Mutations in a minibinder against a Hyphomicrobiales glycosyltransferase-like protein

The binder covered a surface formed by the target's N-terminal strands and a helix near its C-terminus. The target was a glycosyltransferase subfamily 4-like N-terminal domain-containing protein from Hyphomicrobiales, and the 93-residue binder met it with two helices and two strands. All structures and mutational effects were computed by a predictive model, not measured.

Target sequence: MRAIGWEVDLIATGSGGASSGSSYLARLRDYIGAQWRLMRRLGAYDGVYMRAHFAAWPAAAFASARSVPVFQEINGLPADIFVTYPWLGRLSGLVNWLYRSQMKMAAHVFVVTEGLKRWAQTEAGHERVSVVSNGANTALFNPEGPRPAGLGTYVAFVGGLTAWHGIATMIAATRQPNWPDHVRLVIIGDGVERHLLTGDSLGSRVHWLGRRPPEEVAAYLRGALAALSITEDSADHLATGVAPLKLFEAMASGAAVIVTDLPFQKELVGTHETGIVIPMSNPPALAGAVRALADDPDLARRLGRNGVAYVNAHATWAKRAGEISDVLTHNLDAEALPSR

Starting binder: MSRAARRRRRQFEAVLAAVLQLNNNPDESVDDFDDLVEQQLRELEEEEEEDDDDDDDEELRRSLRGIRWYGPNPGGDGGSNVIMAFKRVPFPS

This is the structural model for those sequences.
Amino acid sequence: MRAIGWEVDLIATGSGGASSGSSYLARLRDYIGAQWRLMRRLGAYDGVYMRAHFAAWPAAAFASARSVPVFQEINGLPADIFVTYPWLGRLSGLVNWLYRSQMKMAAHVFVVTEGLKRWAQTEAGHERVSVVSNGANTALFNPEGPRPAGLGTYVAFVGGLTAWHGIATMIAATRQPNWPDHVRLVIIGDGVERHLLTGDSLGSRVHWLGRRPPEEVAAYLRGALAALSITEDSADHLATGVAPLKLFEAMASGAAVIVTDLPFQKELVGTHETGIVIPMSNPPALAGAVRALADDPDLARRLGRNGVAYVNAHATWAKRAGEISDVLTHNLDAEALPSR
Amino acid sequence: MSRAARRRRRQFEAVLAAVLQLNNNPDESVDDFDDLVEQQLRELEEEEEEDDDDDDDEELRRSLRGIRWYGPNPGGDGGSNVIMAFKRVPFPS
């Protein structure tokens, strides 16, 4: 039997539309260029792995016509596009059809939560959907390494300052009577909700650090009493669940976690005993969870150790790649099996 | 399974792990990609630790040469979107 190797081409699609002020036309040009590069070389490939996007439809259709399997990753509902581009709502039928047709043509679809799996199977009209959640870079996010000095005891939030990340709830929790006096709230990130962190009434307990390099983020997570994943409900989160990247990174770093009771994160944290689950939009409950950990450091350390154990066993990027690779290899082996 | 086939599978998985990390982490860029692949590959080989360290540097250099990058470097802080197109190839006997 011959040894089998791999040839891999990486094609950048220009993702500036997510974070840049690029014009719509510039983003469209970038997507067209990436799709063209892929399509020109498609006959050279045994498979393609990509994140789903409505503008990837031409490449997906061409791959299907050439019998080249496409493996798609879906991390959220397509409706999030209409938040960014509200005028596209008038074309929602077309946008939804473009997503649905791609999932229908896909050889396999990978989603990050069980709720997304059910949605994707319905949209695709087939069962070739697997849950492979997010992971953590454990070379960077682990319990060993530097920790910040001079802040005393604190809880940390790391992430974008978006409407659904509970920034107002976190600030309100620091003002609750049951918030422990000596515990600070450290916020790392930036975003549209930054205006909540620049007011005169913020108080001395809240420390907003802006964006920080990943090495500093890892240090702040290591030193935290707890890390916060207090995502709020948008209409989509109760249906799909949430699997935030920073939740896995916090657990990998050895921080206990405080999470809202959204699907997936509540079951993960509850089942593996990595933290405390609280109701959404509930400053007193958040303050109570912070006090429970502040008053019981042995509990906080135990929950943190459980998080490290979970990530190292199941949720490194290497583990996630192995799960995906198993599916890809099974599909390719099934198609390549001799008819002998 | 042959040792060479398992090693090539690990190299493919290291590239895939780096792609997953890059696509899901807005703070990383394509300029760090080769470092991510090397990191993932060493971690995978350490988990399997059956002493064979002379081949690691040679195999890593070959794996990295087998990766071709197409398209503009996104260089952004809003998350990369990298398509991974792949082909399985037999080695010469």
């Amino acid at each position: 039997m011959r040894a089998i190797g791999w040839e891999v081409d990486l094609i950048a699609t220009g993702s500036g539309g997510a974070s840049s002020g690029s014009s719509y036309l510039a983003r469209l040009r970038d997507y067209i260029g990436a799709q063209w590069r892929l399509m020109r070389r498609l006959g050279a490939y045994d498979g393609v792995y990509m994140r789903a996007h409505f503008a990837a439809w031409p490449a997906a259709a061409f791959a299907s016509a050439r019998s080249v399997p496409v493996f798609q990753e879906i991390n959220g509902l397509p409706a999030d596009i209409f938040v960014t581009y509200p005028w596209l709502g008038r074309l929602s039928g077309l946008v939804n059809w473009l997503y649905r047709s791609q999932m229908k043509m896909a050889a396999h679809v990978f989603v990050v939560t069980e709720g997304l799996k059910r949605w994707a199977q319905t949209e695709a009209g087939h069962e070739r959907v697997s849950v492979v959640s997010n992971g953590a870079n454990t070379a960077l996010f682990n319990p060993e390494g530097p920790r910040p000095a001079g802040l005393g005891t604190y809880v940390a939030f790391v992430g974008g300052l978006t409407a659904w990340h509970g920034i107002a709830t976190m600030i309100a929790a620091t003002r609750q009577p049951n918030w422990p006096d000596h515990v600070r709230l450290v916020i790392i990130g930036d975003g549209v909700e930054r205006h909540l962190l620049t007011g005169d009434s913020l108080g001395s307990r809240v420390h907003w650090l802006g964006r920080r390099p990943p090495e500093e983020v890892a240090a702040y997570l290591r030193g935290a009493l707890a890390a916060l994943s207090i995502t709020e409900d948008s209409a989509d989160h109760l249906a799909t669940g949430v699997a935030p990247l920073k939740l896995f990174e916090a657990m990998a770093s050895g921080a206990a976690v405080i999470v809202t009771d959204l699907p997936f994160q509540k079951e993960l944290v509850g089942t593996h005993e990595t933290g405390i689950v609280i109701p959404m939009s509930n400053p007193p409950a958040l303050a109570g969870a912070v006090r429970a950990l502040a008053d019981d450091p042995d509990l906080a350390r135990r929950l943190g150790r459980n998080g490290v154990a979970y990530v190292n066993a199941h949720a490194t990027w290497a583990k996630r790649a192995g799960e995906i690779s198993d599916v890809l290899t099974h599909n390719l082996d099934a198609e390549a099996l001799p008819s002998r | 399974m042959s040792r060479a086939a398992r090693r090539r599978r690990r190299q493919f998985e290291a590239v895939l792990a780096a792609v997953l990390q890059l696509n899901n982490n807005p703070d990383e860029s394509v300029d760090d990609f080769d470092d991510l692949v090397e990191q993932q590959l060493r971690e995978l080989e350490e988990e399997e630790e059956e002493d064979d360290d002379d081949d690691d540097d040679e195999e890593l250099r070959r794996s990295l040469r087998g990766i071709r990058w197409y398209g503009p470097n996104p260089g952004g802080d809003g998350g990369s979107n990298v398509i991974m197109a792949f082909k399985r190839v037999p080695f010469p006997s």

Each step mutated the best design so far, called the reference. Below, mutated residues belong to the binder and their contact partners to the target.

Step 1 combined Phe12Tyr, Glu13Ala and Val82Phe. In the first helix, Phe12 had packed against Trp6, Val8 and Leu328, and Glu13 had hydrogen-bonded to Ser325. Val82, on the second strand, had touched Leu10. The model expected greatly diminished binding. It could not place the binder reliably, so contacts offered no explanation.

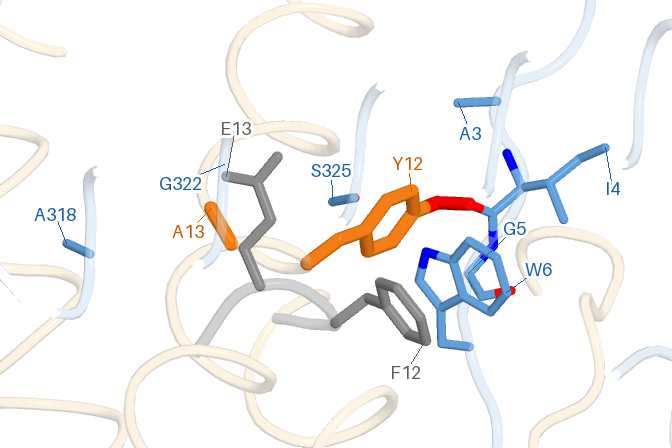
Phe12Tyr and Glu13Ala near Trp6, Gly322 and Ser325, with old side chains gray, new ones orange and target residues blue. The close-ups each come from a single predicted structure, whose polar contacts are dashed; the text follows the consensus of the predictions, so the two can differ.

Step 2 introduced Glu13Pro, Ala17Val and Arg88Lys. Glu13 had bonded to Ser325, Ala17 had touched Trp317, and Arg88 had formed a salt bridge with Asp333. The predicted effect was strongly unfavorable. Lys88 kept the bridge and Val17 added packing, but Pro13 and the binder's Arg9 both lost their bonds to Ser325. Proline, lacking an amide hydrogen, may have distorted the helix.

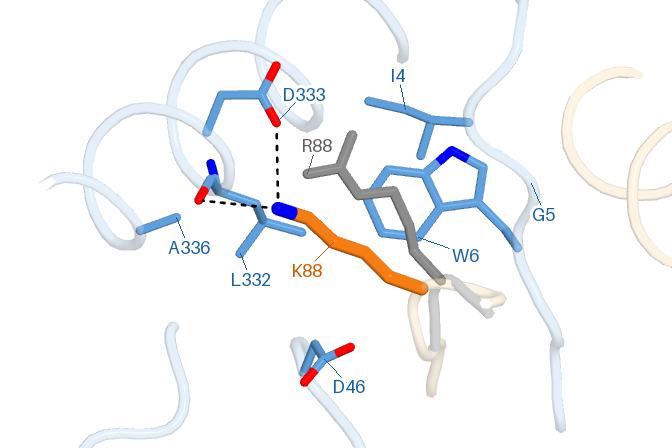
Arg88Lys with target Trp6, Asp46, Leu332 and Asp333.

Step 3 made Phe12Val, Glu28Gln and Pro74Tyr. Phe12 had lain on its hydrophobic patch, while loop residues Glu28 and Pro74 had grazed Asn137 and Ala12, respectively. The modelled outcome was a loss of engagement. Gln28 had no stable partner and Tyr74 reached Gly14. Val12 retained only Trp6, suggesting that it was too small for the patch.

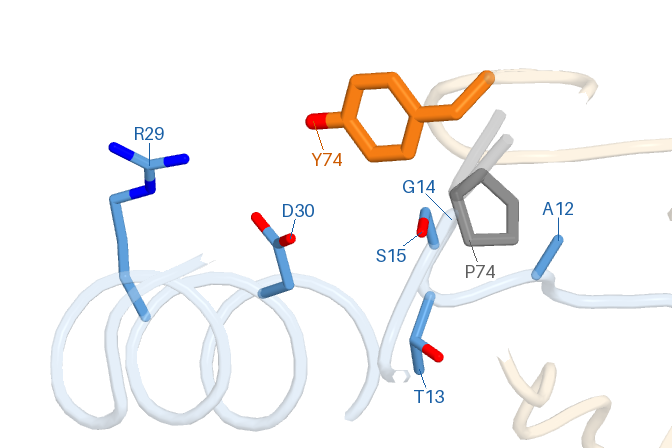
Pro74Tyr with target Ala12, Thr13 and Gly14.

Step 4 tested Gln21Met, Glu43Gln and Phe91Met. Gln21 had touched Asn137 and Trp317, Glu43 had brushed Thr138 and Ala139, and Phe91 had paired with the Ala3 backbone. The prediction was essentially flat. Met21 kept the same partners, Gln43 bonded to Thr138, and Met91 packed on Ile4 and Gly5 without the pairing. Small gains and losses may have cancelled.

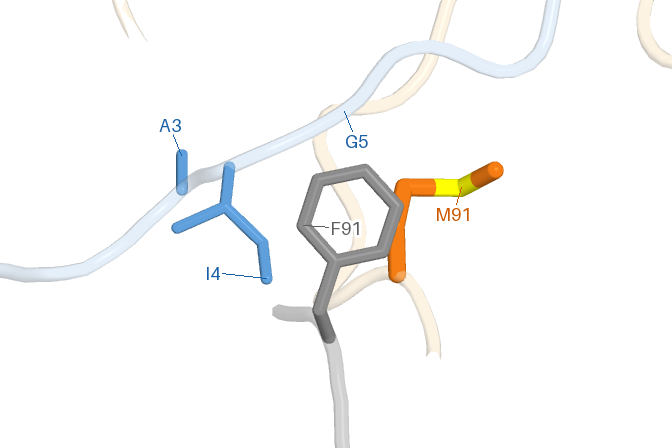
Phe91Met with target Ala3, Ile4 and Gly5.

Step 5 comprised Leu44Gln, Pro72Tyr and Met84Leu. Leu44 had rested on Ala318, Pro72 had skimmed Ala12, and Met84 had packed on Val8 and Leu10 while pairing with the Tyr49 backbone. Predicted binding stayed about level. Gln44 and Tyr72 made only marginal contact, and Leu84, similarly hydrophobic, reproduced methionine's interactions.

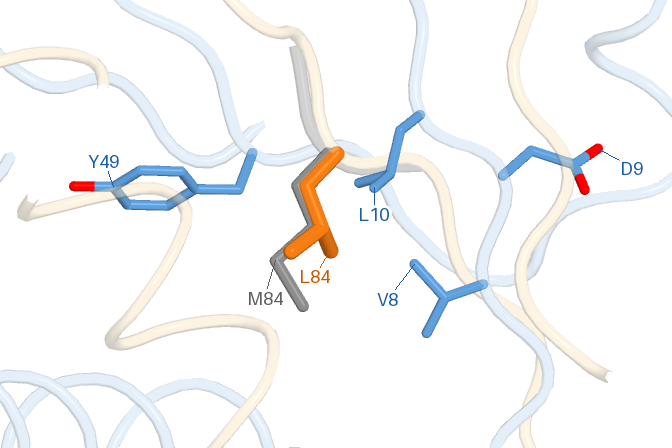
Met84Leu with target Val8, Leu10 and Tyr49.

Step 6 brought Arg8Ser, Gln40Asn and Lys87Arg. Arg8 had packed on Ile4 and Gly5, Gln40 had grazed Trp317 and Ala318, and Lys87 had paired with the Glu7 backbone and touched Asp46. The model expected improved binding, and this design became the reference. Ser8 bonded to the Trp6 backbone, Arg87 formed a salt bridge with Glu7, and Asn40 remained peripheral. The binder's Glu43 also gained a bond to Thr316. These polar contacts plausibly helped, although no mutation was tested alone.

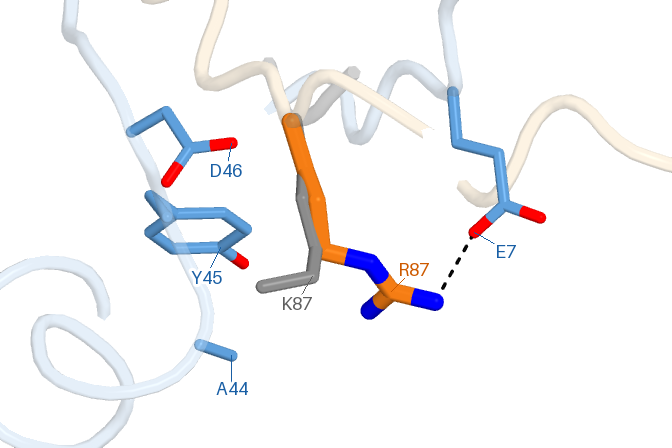
Lys87Arg with target Glu7, Tyr45 and Asp46.

Step 7 applied Leu16Ile, Phe33Leu and Phe91Leu. Leu16 had packed against Tyr49, Ala321 and Ile324, Phe33 against Leu10, and Phe91 along Ala3 to Gly5. The computed effect was unfavorable. Leu33 and Leu91 kept their partners, but Ile16 exchanged Tyr49 for Ser325, and the binder's Leu20 also left Tyr49. A beta-branched side chain may have fitted poorly here.

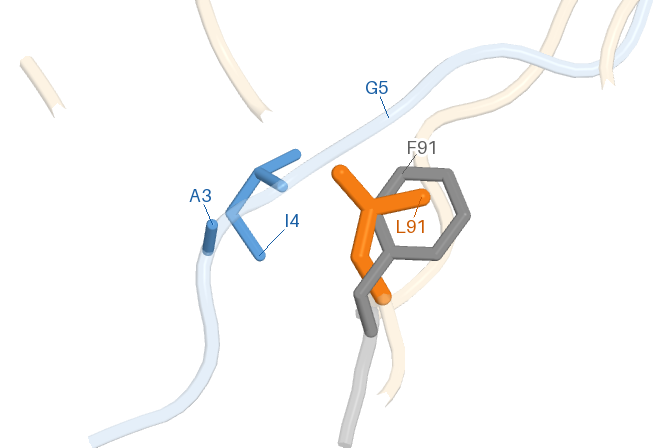
Phe91Leu with target Ala3, Ile4 and Gly5.

Step 8 joined Phe12Met, Asn23Trp and Val82Ser. Phe12 had covered Trp6, Val8 and Leu328, Asn23 had made a backbone hydrogen bond to Arg51, and Val82 had touched Leu10. The predicted result was a loss. Trp23 added packing on Tyr49, Met50, Arg51 and Glu73, and Ser82 still touched Leu10. Met12, however, lost Val8 and Leu328, again suggesting that the patch suited phenylalanine.

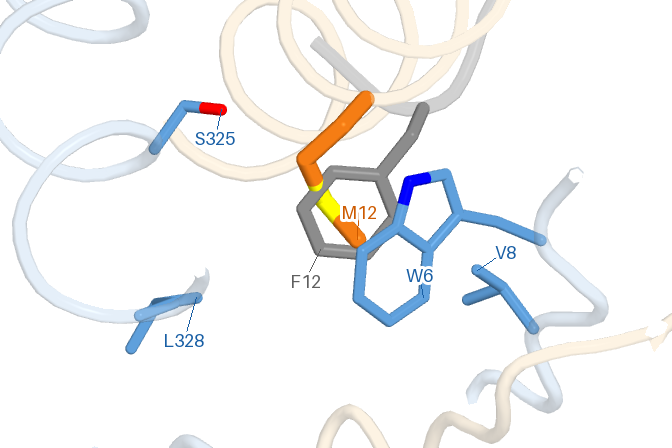
Phe12Met with target Trp6, Val8, Ser325 and Leu328.

Step 9 carried Leu16Glu, Phe86Val and Arg87Ala. Leu16 had lain against Tyr49, Ala321 and Ile324, Phe86 had filled a site including Val48, Phe71, Leu328 and Leu332, and Arg87 had bridged to Glu7. Modelled binding was sharply down. Backbone pairing survived, but Val86 lost those hydrophobic partners, Ala87 lost the bridge, and Glu16 left Tyr49 and put a charge among nonpolar residues. Any of these could have contributed.

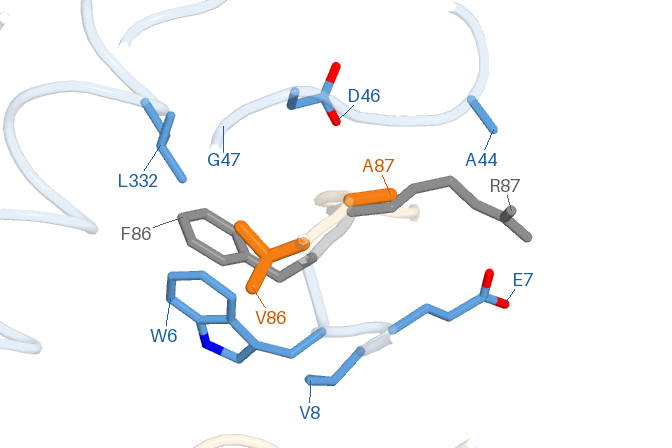
Phe86Val and Arg87Ala with target Trp6, Glu7, Asp46 and Leu332.

Step 10 examined Ser2Phe, Asp77Asn and Ala85Asn. Loop residues Ser2 and Asp77 had brushed Ala3 and Ser20, respectively, while Ala85 had paired with the Asp9 backbone and touched Tyr45. Predicted binding held roughly steady. Phe2 and Asn77 remained peripheral. Asn85 added a bond to the Asp9 backbone, perhaps offset by the binder's Ser8 losing its bond to Trp6.

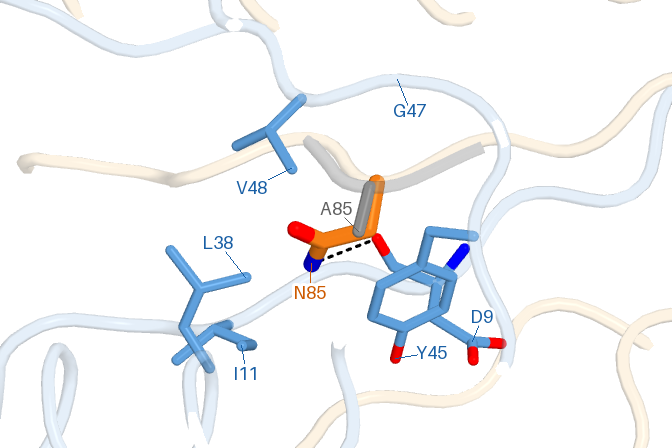
Ala85Asn with target Asp9, Ile11 and Tyr45.

Step 11 combined Tyr70Phe, Ala85Leu and Phe91Leu. Tyr70, on the first strand, had hydrogen-bonded to Arg41 and paired with Leu10 and Ala12. Ala85 had packed only on Tyr45, and Phe91 along Ala3 to Gly5. The model expected improved binding, making this the new reference. Phe70 gave up its bonds to Arg41 and Ala12 but touched Ile11, and Leu91 added a backbone bond to Arg2. Leu85 extended to Ile11, Leu38, Arg41 and Val48. Filling this largely nonpolar pocket was a likely, though unisolated, contributor.

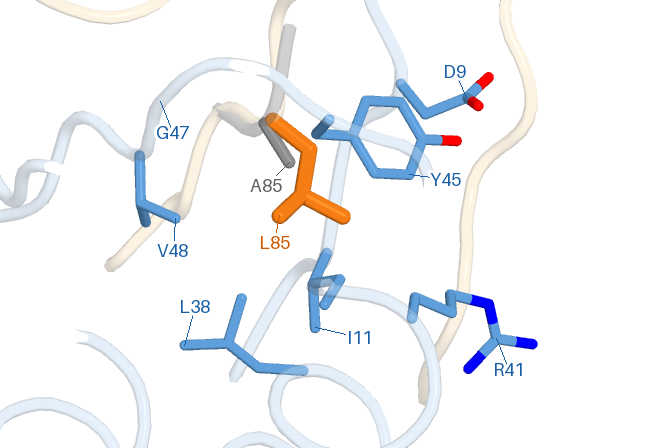
Ala85Leu with target Ile11, Leu38, Arg41, Tyr45 and Val48.

Step 12 introduced Glu13Ile, Ser80Ala and Asn81Thr. Glu13 had bonded to Ser325 near the like-charged Asp326, Ser80 had grazed Ser15, and Asn81 had paired with Thr13 and touched Tyr31. The predicted effect was about null. Ala80 stayed marginal, and Thr81 kept the pairing but not Tyr31. Ile13 packed on Ala321, Gly322 and Ser325, possibly trading a hydrogen bond for packing and less repulsion.

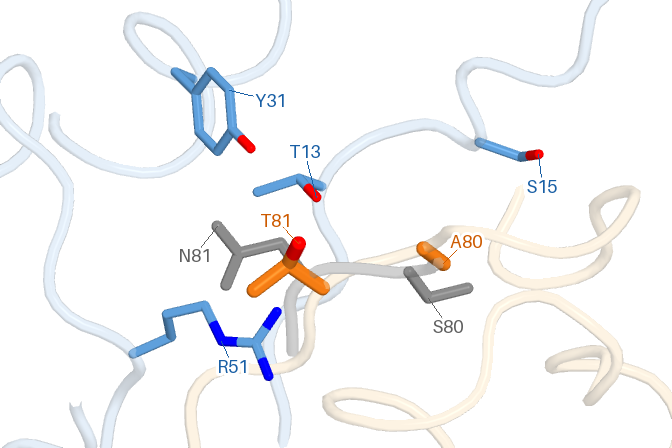
Asn81Thr and Ser80Ala with target Thr13, Ser15 and Tyr31.

Step 13 made Gly79Pro, Asn81Thr and Pro90Leu. Gly79 had skimmed Ser15 and Gly16, Asn81 had paired with Thr13, and Pro90 had touched Arg2. The computed outcome was no clear change. Pro79 reached Ala18, Thr81 added a bond to Thr13, and Leu90 stayed on Arg2, suggesting tolerant positions at the interface edge.

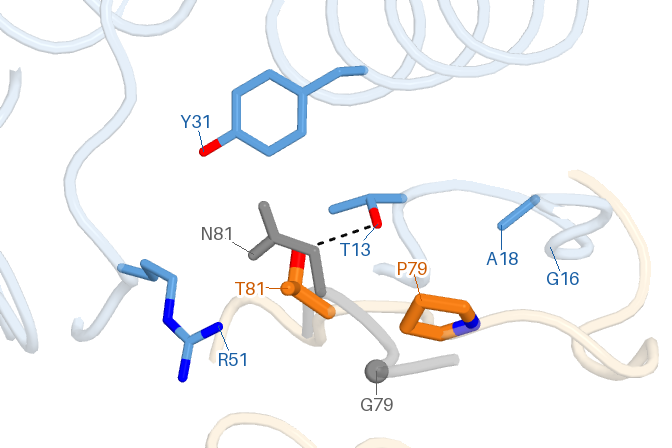
Asn81Thr and Gly79Pro with target Thr13, Gly16 and Ala18.

Step 14 regrouped Glu13Ile, Gly79Pro and Pro90Leu, whose original residues had touched Ser325, the Ser15 loop and Arg2, respectively. The prediction was again about flat. Ile13 and Leu90 packed as in the earlier variants, while Pro79 had no lasting contact. The hydrogen bond from position 13 thus seemed dispensable.

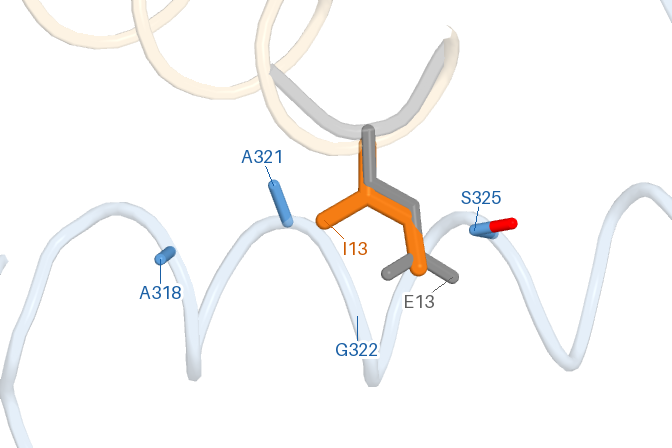
Glu13Ile with target Ala321, Gly322 and Ser325.

Step 15 tested Leu16Met, Glu28Trp and Asn40Tyr. Leu16 had packed against Tyr49, Ala321 and Ile324, Glu28 had brushed Asn137, and Asn40 had grazed Trp317 and Ala318. Modelled binding stayed about level. Trp28 reached Leu140 and Pro214, and Tyr40 packed on Trp317, without evident net benefit. Met16, unlike isoleucine and glutamate, retained Tyr49, which may explain its tolerance.

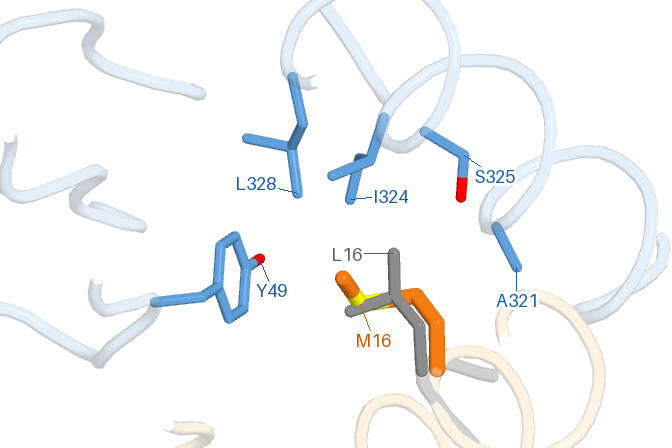
Leu16Met with target Tyr49, Ala321 and Ile324.

The best design overall came from step 11. It carried Arg8Ser, Gln40Asn, Tyr70Phe, Ala85Leu, Lys87Arg and Phe91Leu, had a confidently modelled interface, and was predicted to bind better than the starting design.

Final binder: MSRAARRSRRQFEAVLAAVLQLNNNPDESVDDFDDLVEQNLRELEEEEEEDDDDDDDEELRRSLRGIRWFGPNPGGDGGSNVIMLFRRVPLPS

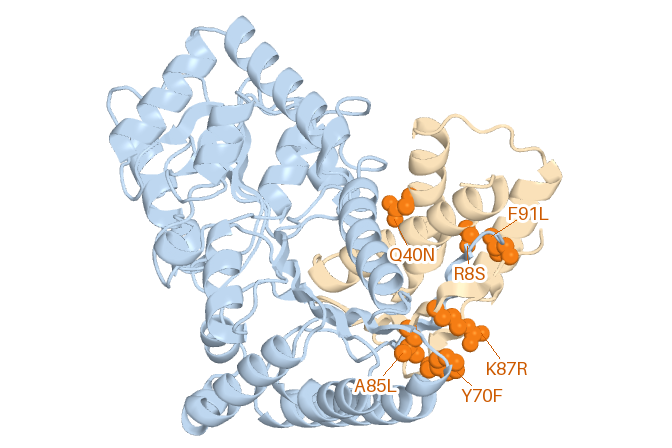
The final complex, with the target pale blue, the binder pale orange and side chains differing from the start as orange spheres.

The predictions favored a binder whose second strand paired with the target's strands while its first helix covered the adjoining hydrophobic surface. On the strand, they favored leucine at 85 in the target's Ile11, Leu38 and Val48 pocket, phenylalanine at 86 against Phe71 and Leu332, and arginine at 87 beside Glu7. On the helix, they favored phenylalanine at 12 against Trp6, Val8 and Leu328, and leucine or methionine at 16 reaching Tyr49. Binder Leu20 and Asn24, never varied, supplied packing on Trp317 and polar bonds around Arg51.

Designs fared worse in the model when they replaced Phe12, put proline at 13, placed a charged or beta-branched residue at 16, or shrank positions 86 and 87. Extra contacts from peripheral loops brought no clear predicted gain. Because mutations always came in groups, these preferences remained inferences.